Designing a minibinder against arsenate reductase

An exposed glutamate, near the end of a helix and just ahead of a glycine-containing loop, was the most distinctive residue of this site on arsenate reductase from Actinomycetes. Both helices of a 72-residue minibinder reached it in the starting model. Every structure and every verdict on binding here came from computation, with nothing measured in an experiment.

The target sequence: MEIWINPACSKCRGAISLLDAEGAQYTVRRYLEDVPTEDEIQDVLERLGLEPWDITRTQEAVAKELDLKSWARDAGSRGRWIKALAEHPKLIQRPIITADDGTAVVARTEEAVRDALTRM

The starting binder: SARERLARVARLAKKYAEIMDRKIAKASPSERERLKEMKRQQMAKYARMYERRAREVEEEEEERRRRGGGGQ

That glutamate was the target's Glu46. The binder's first helix ran past it toward the target's Asp101, Thr103 and Arg119, while the second crossed the target's Gly49, Leu50 and Glu51. Every edit was made in the binder, and each trial was compared with the parent, the best design up to that point.

Trial 1. Relative to the parent, Arg8 to Lys, Tyr16 to Gly and Met49 to Arg made the predicted interaction much weaker. No reliable placement emerged. Arg8 had formed salt bridges with the target's Asp43 and Glu46, Tyr16 had rested against Thr103 and Arg119, and Met49 had covered Glu46, Gly49 and Leu50. Glycine removes a side chain and loosens a helix, but any of the three edits could have contributed.

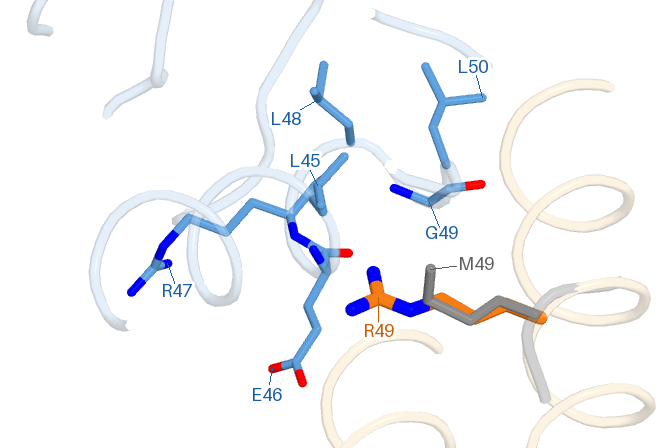
Met49 to Arg, superimposed near the target's Glu46, Gly49 and Leu50, with the old side chain gray, the new one orange and target residues blue. Dashes in these pictures mark polar contacts in a single prediction; the discussion ignores those that don't recur across predictions.

Trial 2. With Ala7 to Glu, Tyr16 to Phe and Gln42 to Gly, predicted binding weakened sharply. The binder's position became uncertain. Ala7 had made no lasting contact, and phenylalanine removed only a hydroxyl. Glycine, however, erased the amide through which the binder's Gln42 had hydrogen-bonded to the target's Leu48 backbone and Arg119, a plausible source of the loss.

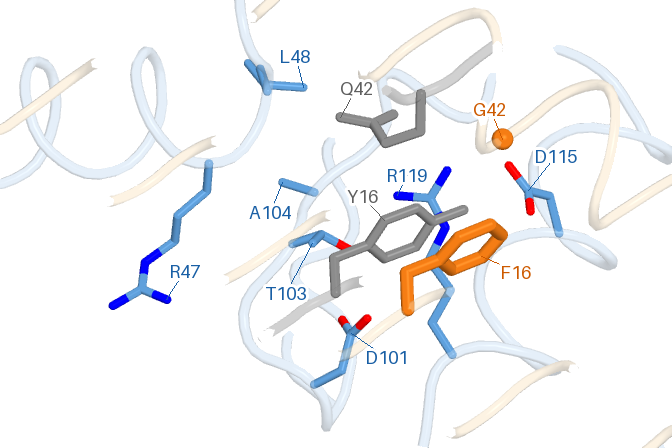
Tyr16 to Phe and Gln42 to Gly beside the target's Leu48, Thr103 and Arg119.

Trial 3. For the binder carrying Arg5 to Ile and Met49 to Glu, the modelled association was strongly disfavored relative to the parent. Ile5 touched the target's Glu46 but could not keep arginine's salt bridge. Glu49 retained only the target's Gly49 among methionine's partners and put a negative charge near Glu51, whose salt bridge with the binder's Arg53 disappeared. Both edits probably suited this acidic surface poorly.

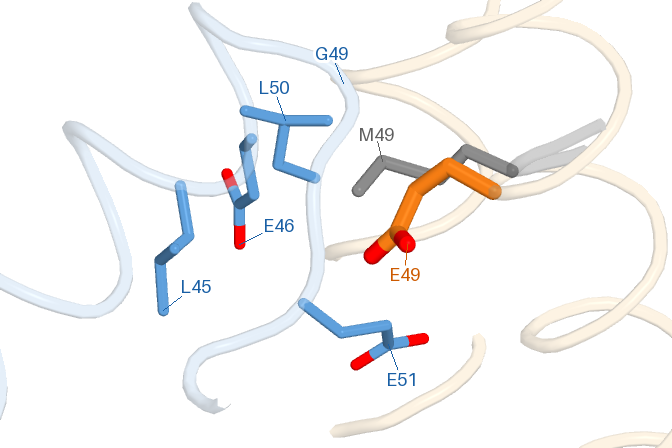
Met49 to Glu near the target's Glu46, Gly49 and Glu51.

Trial 4. Carrying Leu12 to Glu and Glu56 to Leu, the binder formed a predicted interaction far weaker than the parent's. The model could not settle on a placement. Leu12 had lain against the target's Glu46 and Arg47, where a carboxylate might be repelled or awkwardly buried. Leucine at position 56 also gave up a salt bridge with the target's Arg78.

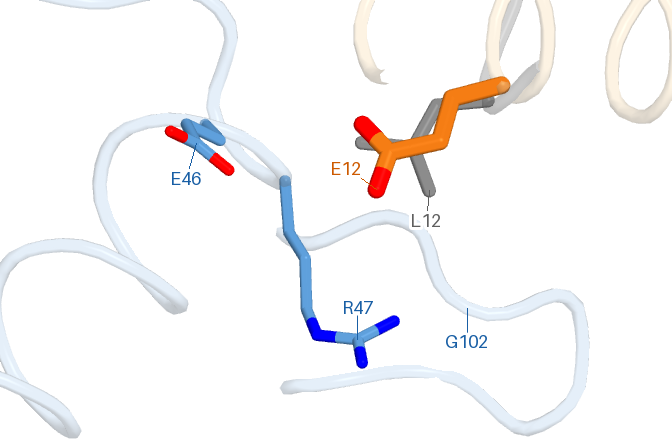
Leu12 to Glu, superimposed beside the target's Glu46 and Arg47.

Trial 5. Tyr16 to Leu and Arg34 to Pro were expected to weaken the complex greatly. No trustworthy arrangement remained. Leucine offered the target's Thr103 and Arg119 a shorter, wholly nonpolar partner. The binder's Arg34 had only grazed the target's Thr118, but proline lacks a backbone amide hydrogen and may have distorted the second helix.

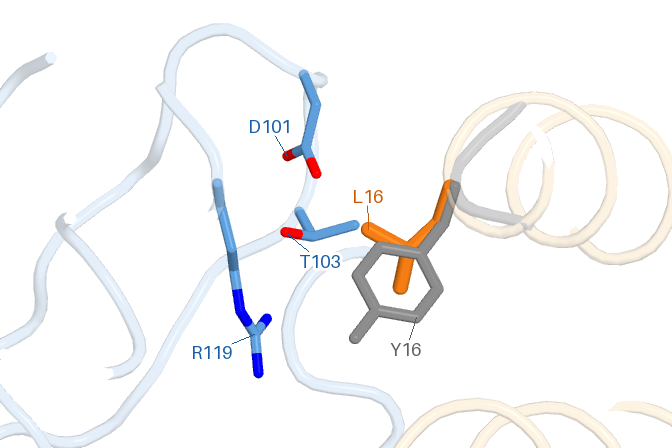
Tyr16 to Leu, superimposed near the target's Asp101, Thr103 and Arg119.

Trial 6. The variant with Arg34 to Tyr and Gln42 to Tyr was predicted to associate far less readily than the parent. Its placement was unresolved. Position 34 had little contact to lose, so suspicion fell on position 42, where a bulky ring might not reproduce glutamine's hydrogen bonds to the target's Leu48 and Arg119.

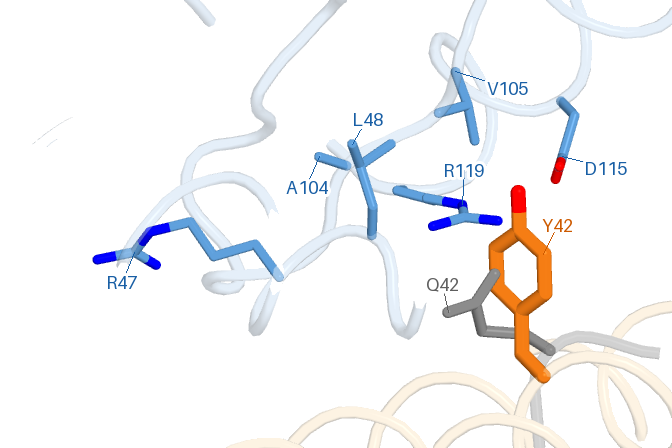
Gln42 to Tyr beside the target's Leu48 and Arg119.

Trial 7. Relative to the parent, Met20 to Thr, Arg53 to Ala and Glu56 to Ala made the predicted interaction stronger. Position 20 had no steady contact before or after. The alanines surrendered salt bridges with the target's Glu51 and Arg78, and the binder's Ile19 left Asp101. However, neither Arg53 nor Arg52 of the binder now put a positive charge close to Arg78. Reduced repulsion, or alanine's preference for helices, may have outweighed the losses. All three edits were carried forward.

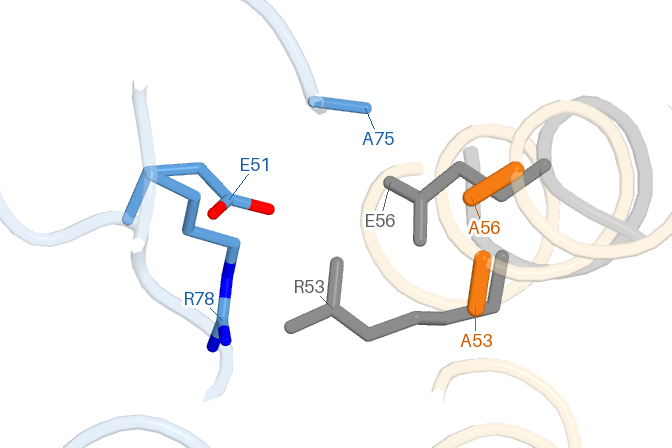
Arg53 to Ala and Glu56 to Ala near the target's Glu51, Ala75 and Arg78.

Trial 8. With Leu12 to Trp, Gln42 to Arg and Lys45 to Gln, computed binding fell steeply. The binder found no dependable position. Tryptophan may have been too large where leucine had met the target's Arg47, and arginine at position 42 risked repelling the target's Arg119. Lys45, which had lain along the target's Gly49 and Leu50, lost both length and charge.

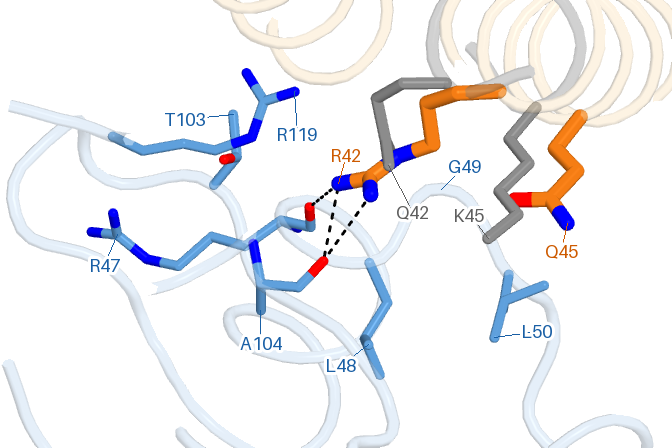
Gln42 to Arg and Lys45 to Gln near the target's Gly49, Leu50 and Arg119.

Trial 9. For the binder carrying Leu12 to Asn, Gln42 to Glu and Arg52 to His, the predicted association was heavily disfavored. No clear docking emerged. Glutamate might attract the target's Arg119, but it cannot donate a hydrogen bond to a backbone carbonyl as glutamine can. Asparagine reduced the nonpolar surface facing the target's Arg47, and histidine was unlikely to preserve Arg52's salt bridge with Glu51.

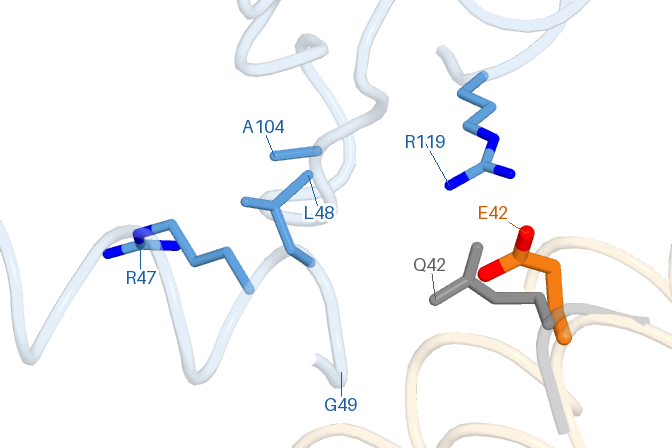
Gln42 to Glu, superimposed beside the target's Leu48 and Arg119.

Trial 10. Carrying Arg5 to His, Gln42 to Glu and Lys45 to Gln, the binder was predicted to interact much more weakly than the parent. Its position was again uncertain. The parent's Arg5 sat near the target's Arg78, so histidine could have eased repulsion, but no benefit showed. Disturbing the grip of positions 42 and 45 on the target's Leu48 to Leu50 stretch may have mattered more.

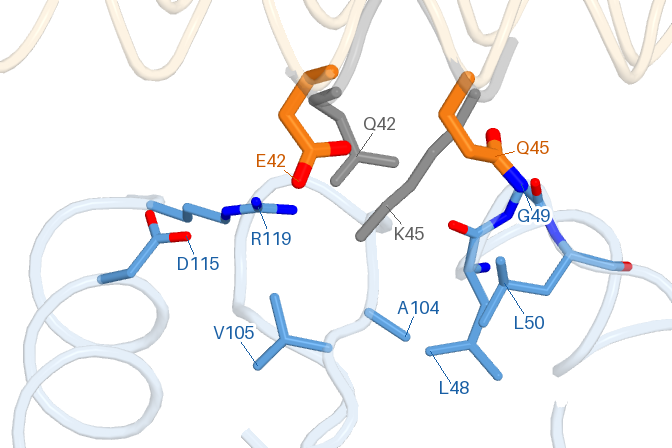
Lys45 to Gln and Gln42 to Glu, superimposed near the target's Leu48, Gly49 and Leu50.

Trial 11. Leu12 to Ile and Tyr16 to Gln were expected to strengthen the complex. Ile12 kept the target's Arg47 and added Gly102. Gln16 still touched Thr103 and now hydrogen-bonded to the Arg47 backbone and to Arg119, suggesting that this spot suited a polar amide. The whole binder shifted, and its Arg5 left the target's Arg78 for salt bridges with Asp39, Asp43 and Glu46. Its Lys23 lost a hydrogen bond to Thr118, and its Met38 left Asp115. Both edits were kept.

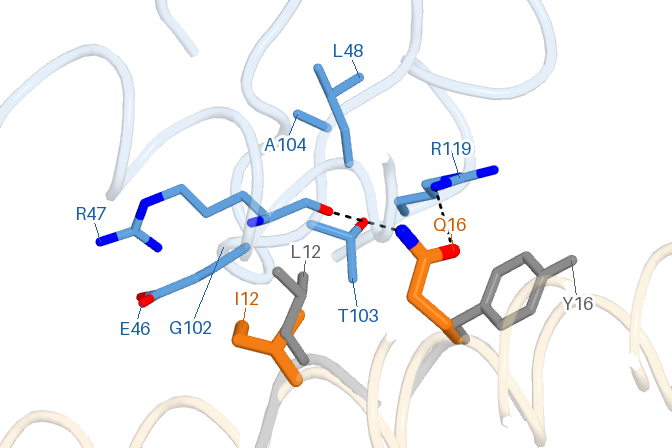
Tyr16 to Gln and Leu12 to Ile, superimposed near the target's Arg47, Gly102, Thr103 and Arg119.

Trial 12. The variant with Met38 to Leu and Lys45 to Arg was predicted to associate more readily than the parent. Position 38 had no lasting contact with either side chain. Lys45 had formed a salt bridge with the target's Asp54, whereas Arg45 hydrogen-bonded to the Gly49 backbone and leaned on Leu50. That closer hold on the loop was the likelier explanation, although it was not tested alone. Both edits passed into the new parent.

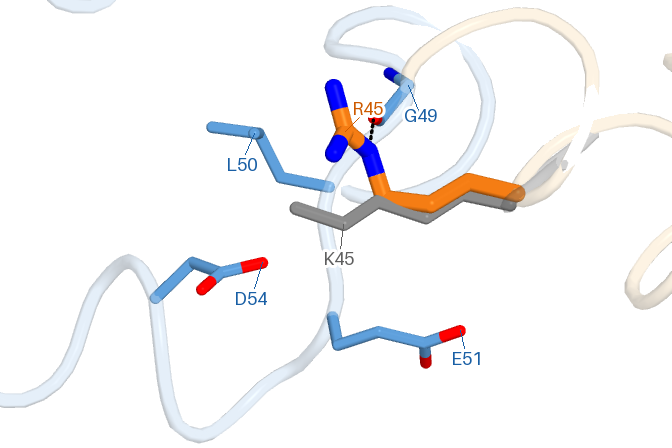
Lys45 to Arg beside the target's Gly49, Leu50 and Asp54.

Trial 13. Relative to the parent, Thr20 to Met, Ala53 to Arg and Arg55 to Ala made the modelled interaction far weaker. No convincing placement survived. None of these positions had been in steady contact with the target, so lost contacts could not explain the result.

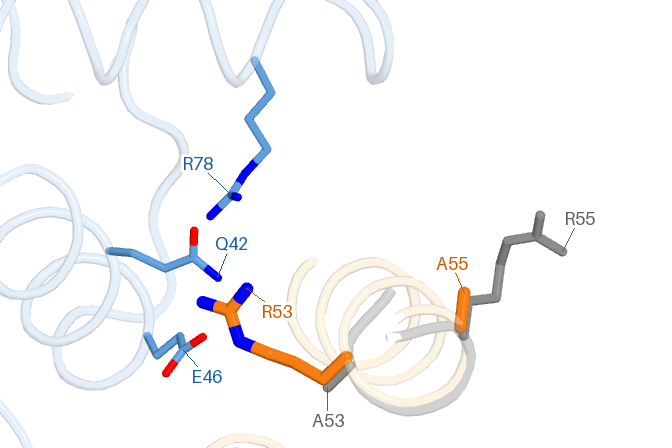
Ala53 to Arg and Arg55 to Ala, superimposed with the target's Gln42, Glu46 and Arg78 in view.

Trial 14. With Ala53 to Arg and Arg55 to Ala, predicted binding dropped sharply. The placement was again unreliable, showing that the loss did not require the edit at position 20. Arg53 may have restored repulsion with the target's Arg78, consistent with trial 7, but removal of the binder's Arg55 could also have been responsible.

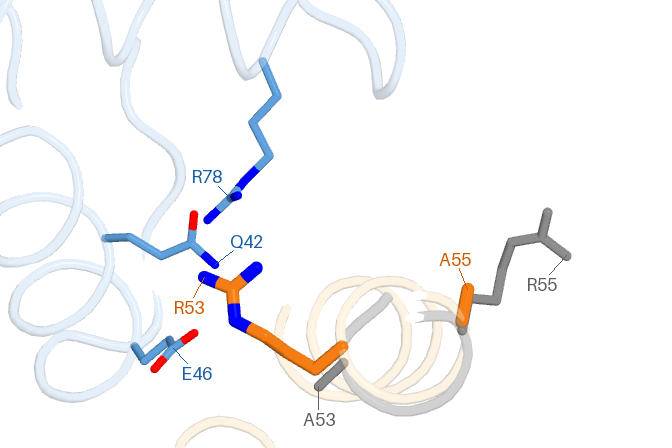
The Ala53 to Arg and Arg55 to Ala pair, superimposed alongside the target's Glu46 and Arg78.

Trial 15. For the binder carrying Ile12 to Trp and Lys15 to Arg, the computed association was strongly disfavored. The model offered no firm position. As in trial 8, tryptophan may have crowded the space that isoleucine occupied by the target's Arg47 and Gly102. Arginine kept the charge of Lys15 but might have disturbed its hydrogen bond to the target's Asp101 backbone.

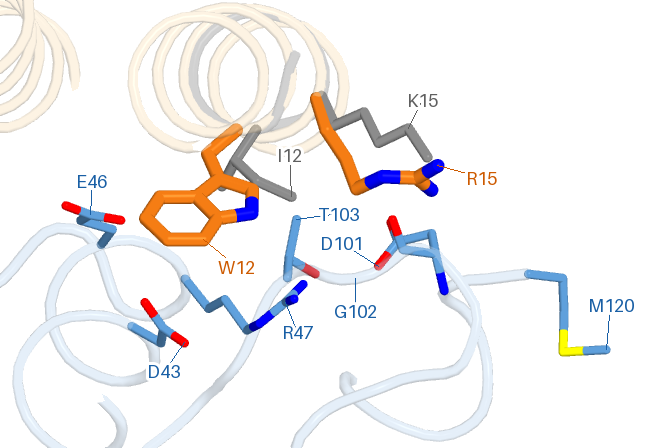
Ile12 to Trp and Lys15 to Arg, superimposed near the target's Arg47, Asp101 and Gly102.

Trial 16. Carrying Glu62 to Arg and Glu63 to Arg, the binder formed a predicted interaction that roughly matched the parent's. Both positions lay far along the second helix, without steady target contacts before or after. Extra positive charge apparently did little at that distance from the acidic site, and the parent was retained.

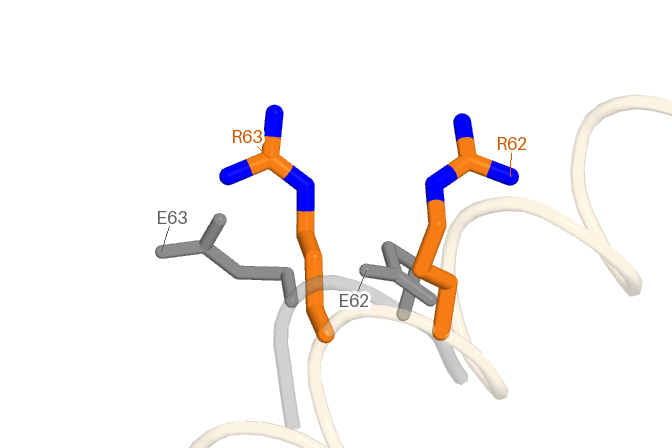
Glu62 to Arg and Glu63 to Arg, with no target residue near enough to be drawn.

Trial 17. Ile12 to Leu and Ile19 to Met were expected to leave the complex essentially unchanged. Leu12 kept the target's Arg47 and exchanged Gly102 for Glu46 and Thr103, while Met19 touched Arg119 as isoleucine had. The binder's Lys15 and Lys23 gained contacts, but its Arg5 lost the salt bridge to the target's Asp43. These changes seemed to cancel, and the parent stayed.

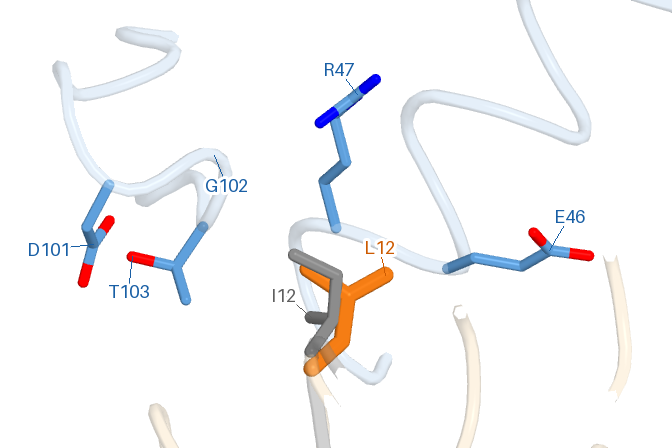
Ile12 to Leu among the target's Glu46, Arg47, Gly102 and Thr103.

Trial 18. The variant with Arg8 to His and Ile12 to His was predicted to associate much less readily than the parent. It could not be placed with confidence. Histidine, shorter than arginine and mostly uncharged, probably could not maintain Arg8's salt bridges with the target's Asp43 and Glu46. At position 12, it put a polar ring where an aliphatic side chain had met the target's Arg47.

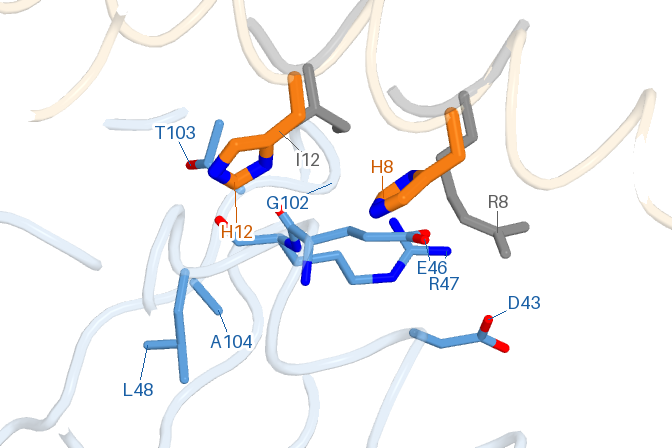
Ile12 to His and Arg8 to His, superimposed near the target's Asp43, Glu46 and Arg47.

Trial 19. Relative to the parent, Ile12 to Leu and Arg45 to His made the predicted interaction much weaker. The binder shifted. His45 left the target's Gly49 and Leu50 for Thr103 and the backbone of Glu46 and Arg47, and Leu12 moved to Asp43 and Glu46. The binder's Arg8 lost its salt bridge with Glu46, while its Arg5 traded Asp43 for Glu51 and approached the like-charged Arg78. Since leucine had been tolerated in trial 17, histidine was the likelier cause.

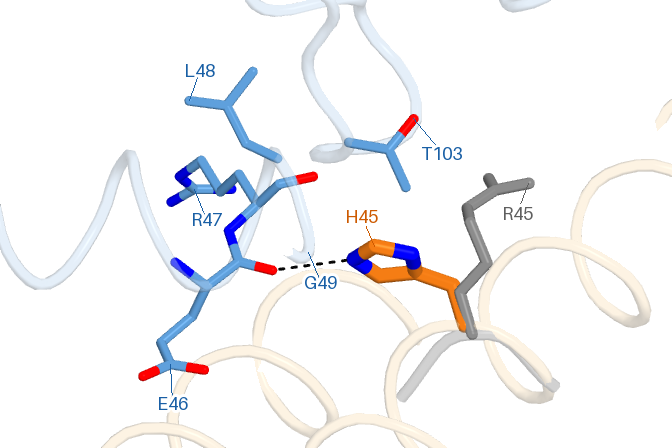
Arg45 to His, superimposed near the target's Glu46, Arg47, Gly49 and Thr103.

The best design overall came from trial 12. It carried Leu12 to Ile, Tyr16 to Gln, Met20 to Thr, Met38 to Leu, Lys45 to Arg, Arg53 to Ala and Glu56 to Ala. Its predicted binding was far better than the starting design's, and its interface was modelled with confidence.

The final binder: SARERLARVARIAKKQAEITDRKIAKASPSERERLKELKRQQMARYARMYERAARAVEEEEEERRRRGGGGQ

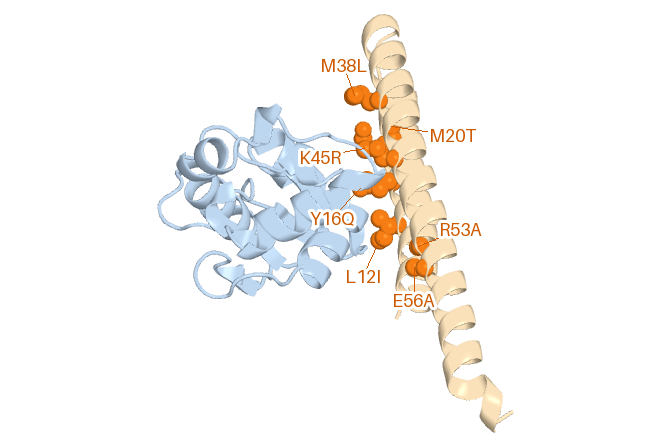
The whole final complex, with the target pale blue, the binder pale orange and side chains that differ from the start as orange spheres.

Since edits always came in groups, the lessons for single positions remained inferences. On the binder's first helix, the predictions favored arginines at 5 and 8 facing the target's Asp43 and Glu46, and isoleucine or leucine at 12 against Arg47. They favored glutamine at 16, hydrogen-bonding to the target's Arg47 backbone and Arg119. The binder's Lys15, Ile19 and Lys23 extended the interface to Asp101, Arg119 and Asp115, respectively.

On the second helix, the predictions favored Arg45 and Tyr46 hydrogen-bonding to the target's backbone around Gly49, with Met49 covering that loop and Arg48 pairing with the target's Glu51. Every variant replacing the binder's Gln42 fared much worse, although that residue showed no steady contact in the final model.

The predictions argued against bulky or polar residues at binder position 12, glycine or purely nonpolar replacements at 16, charged residues at 49, and additional positive charge near the target's Arg78. Above all, they favored a binder that met the acidic helix with arginines and offered hydrogen bonds to the exposed backbone at its end.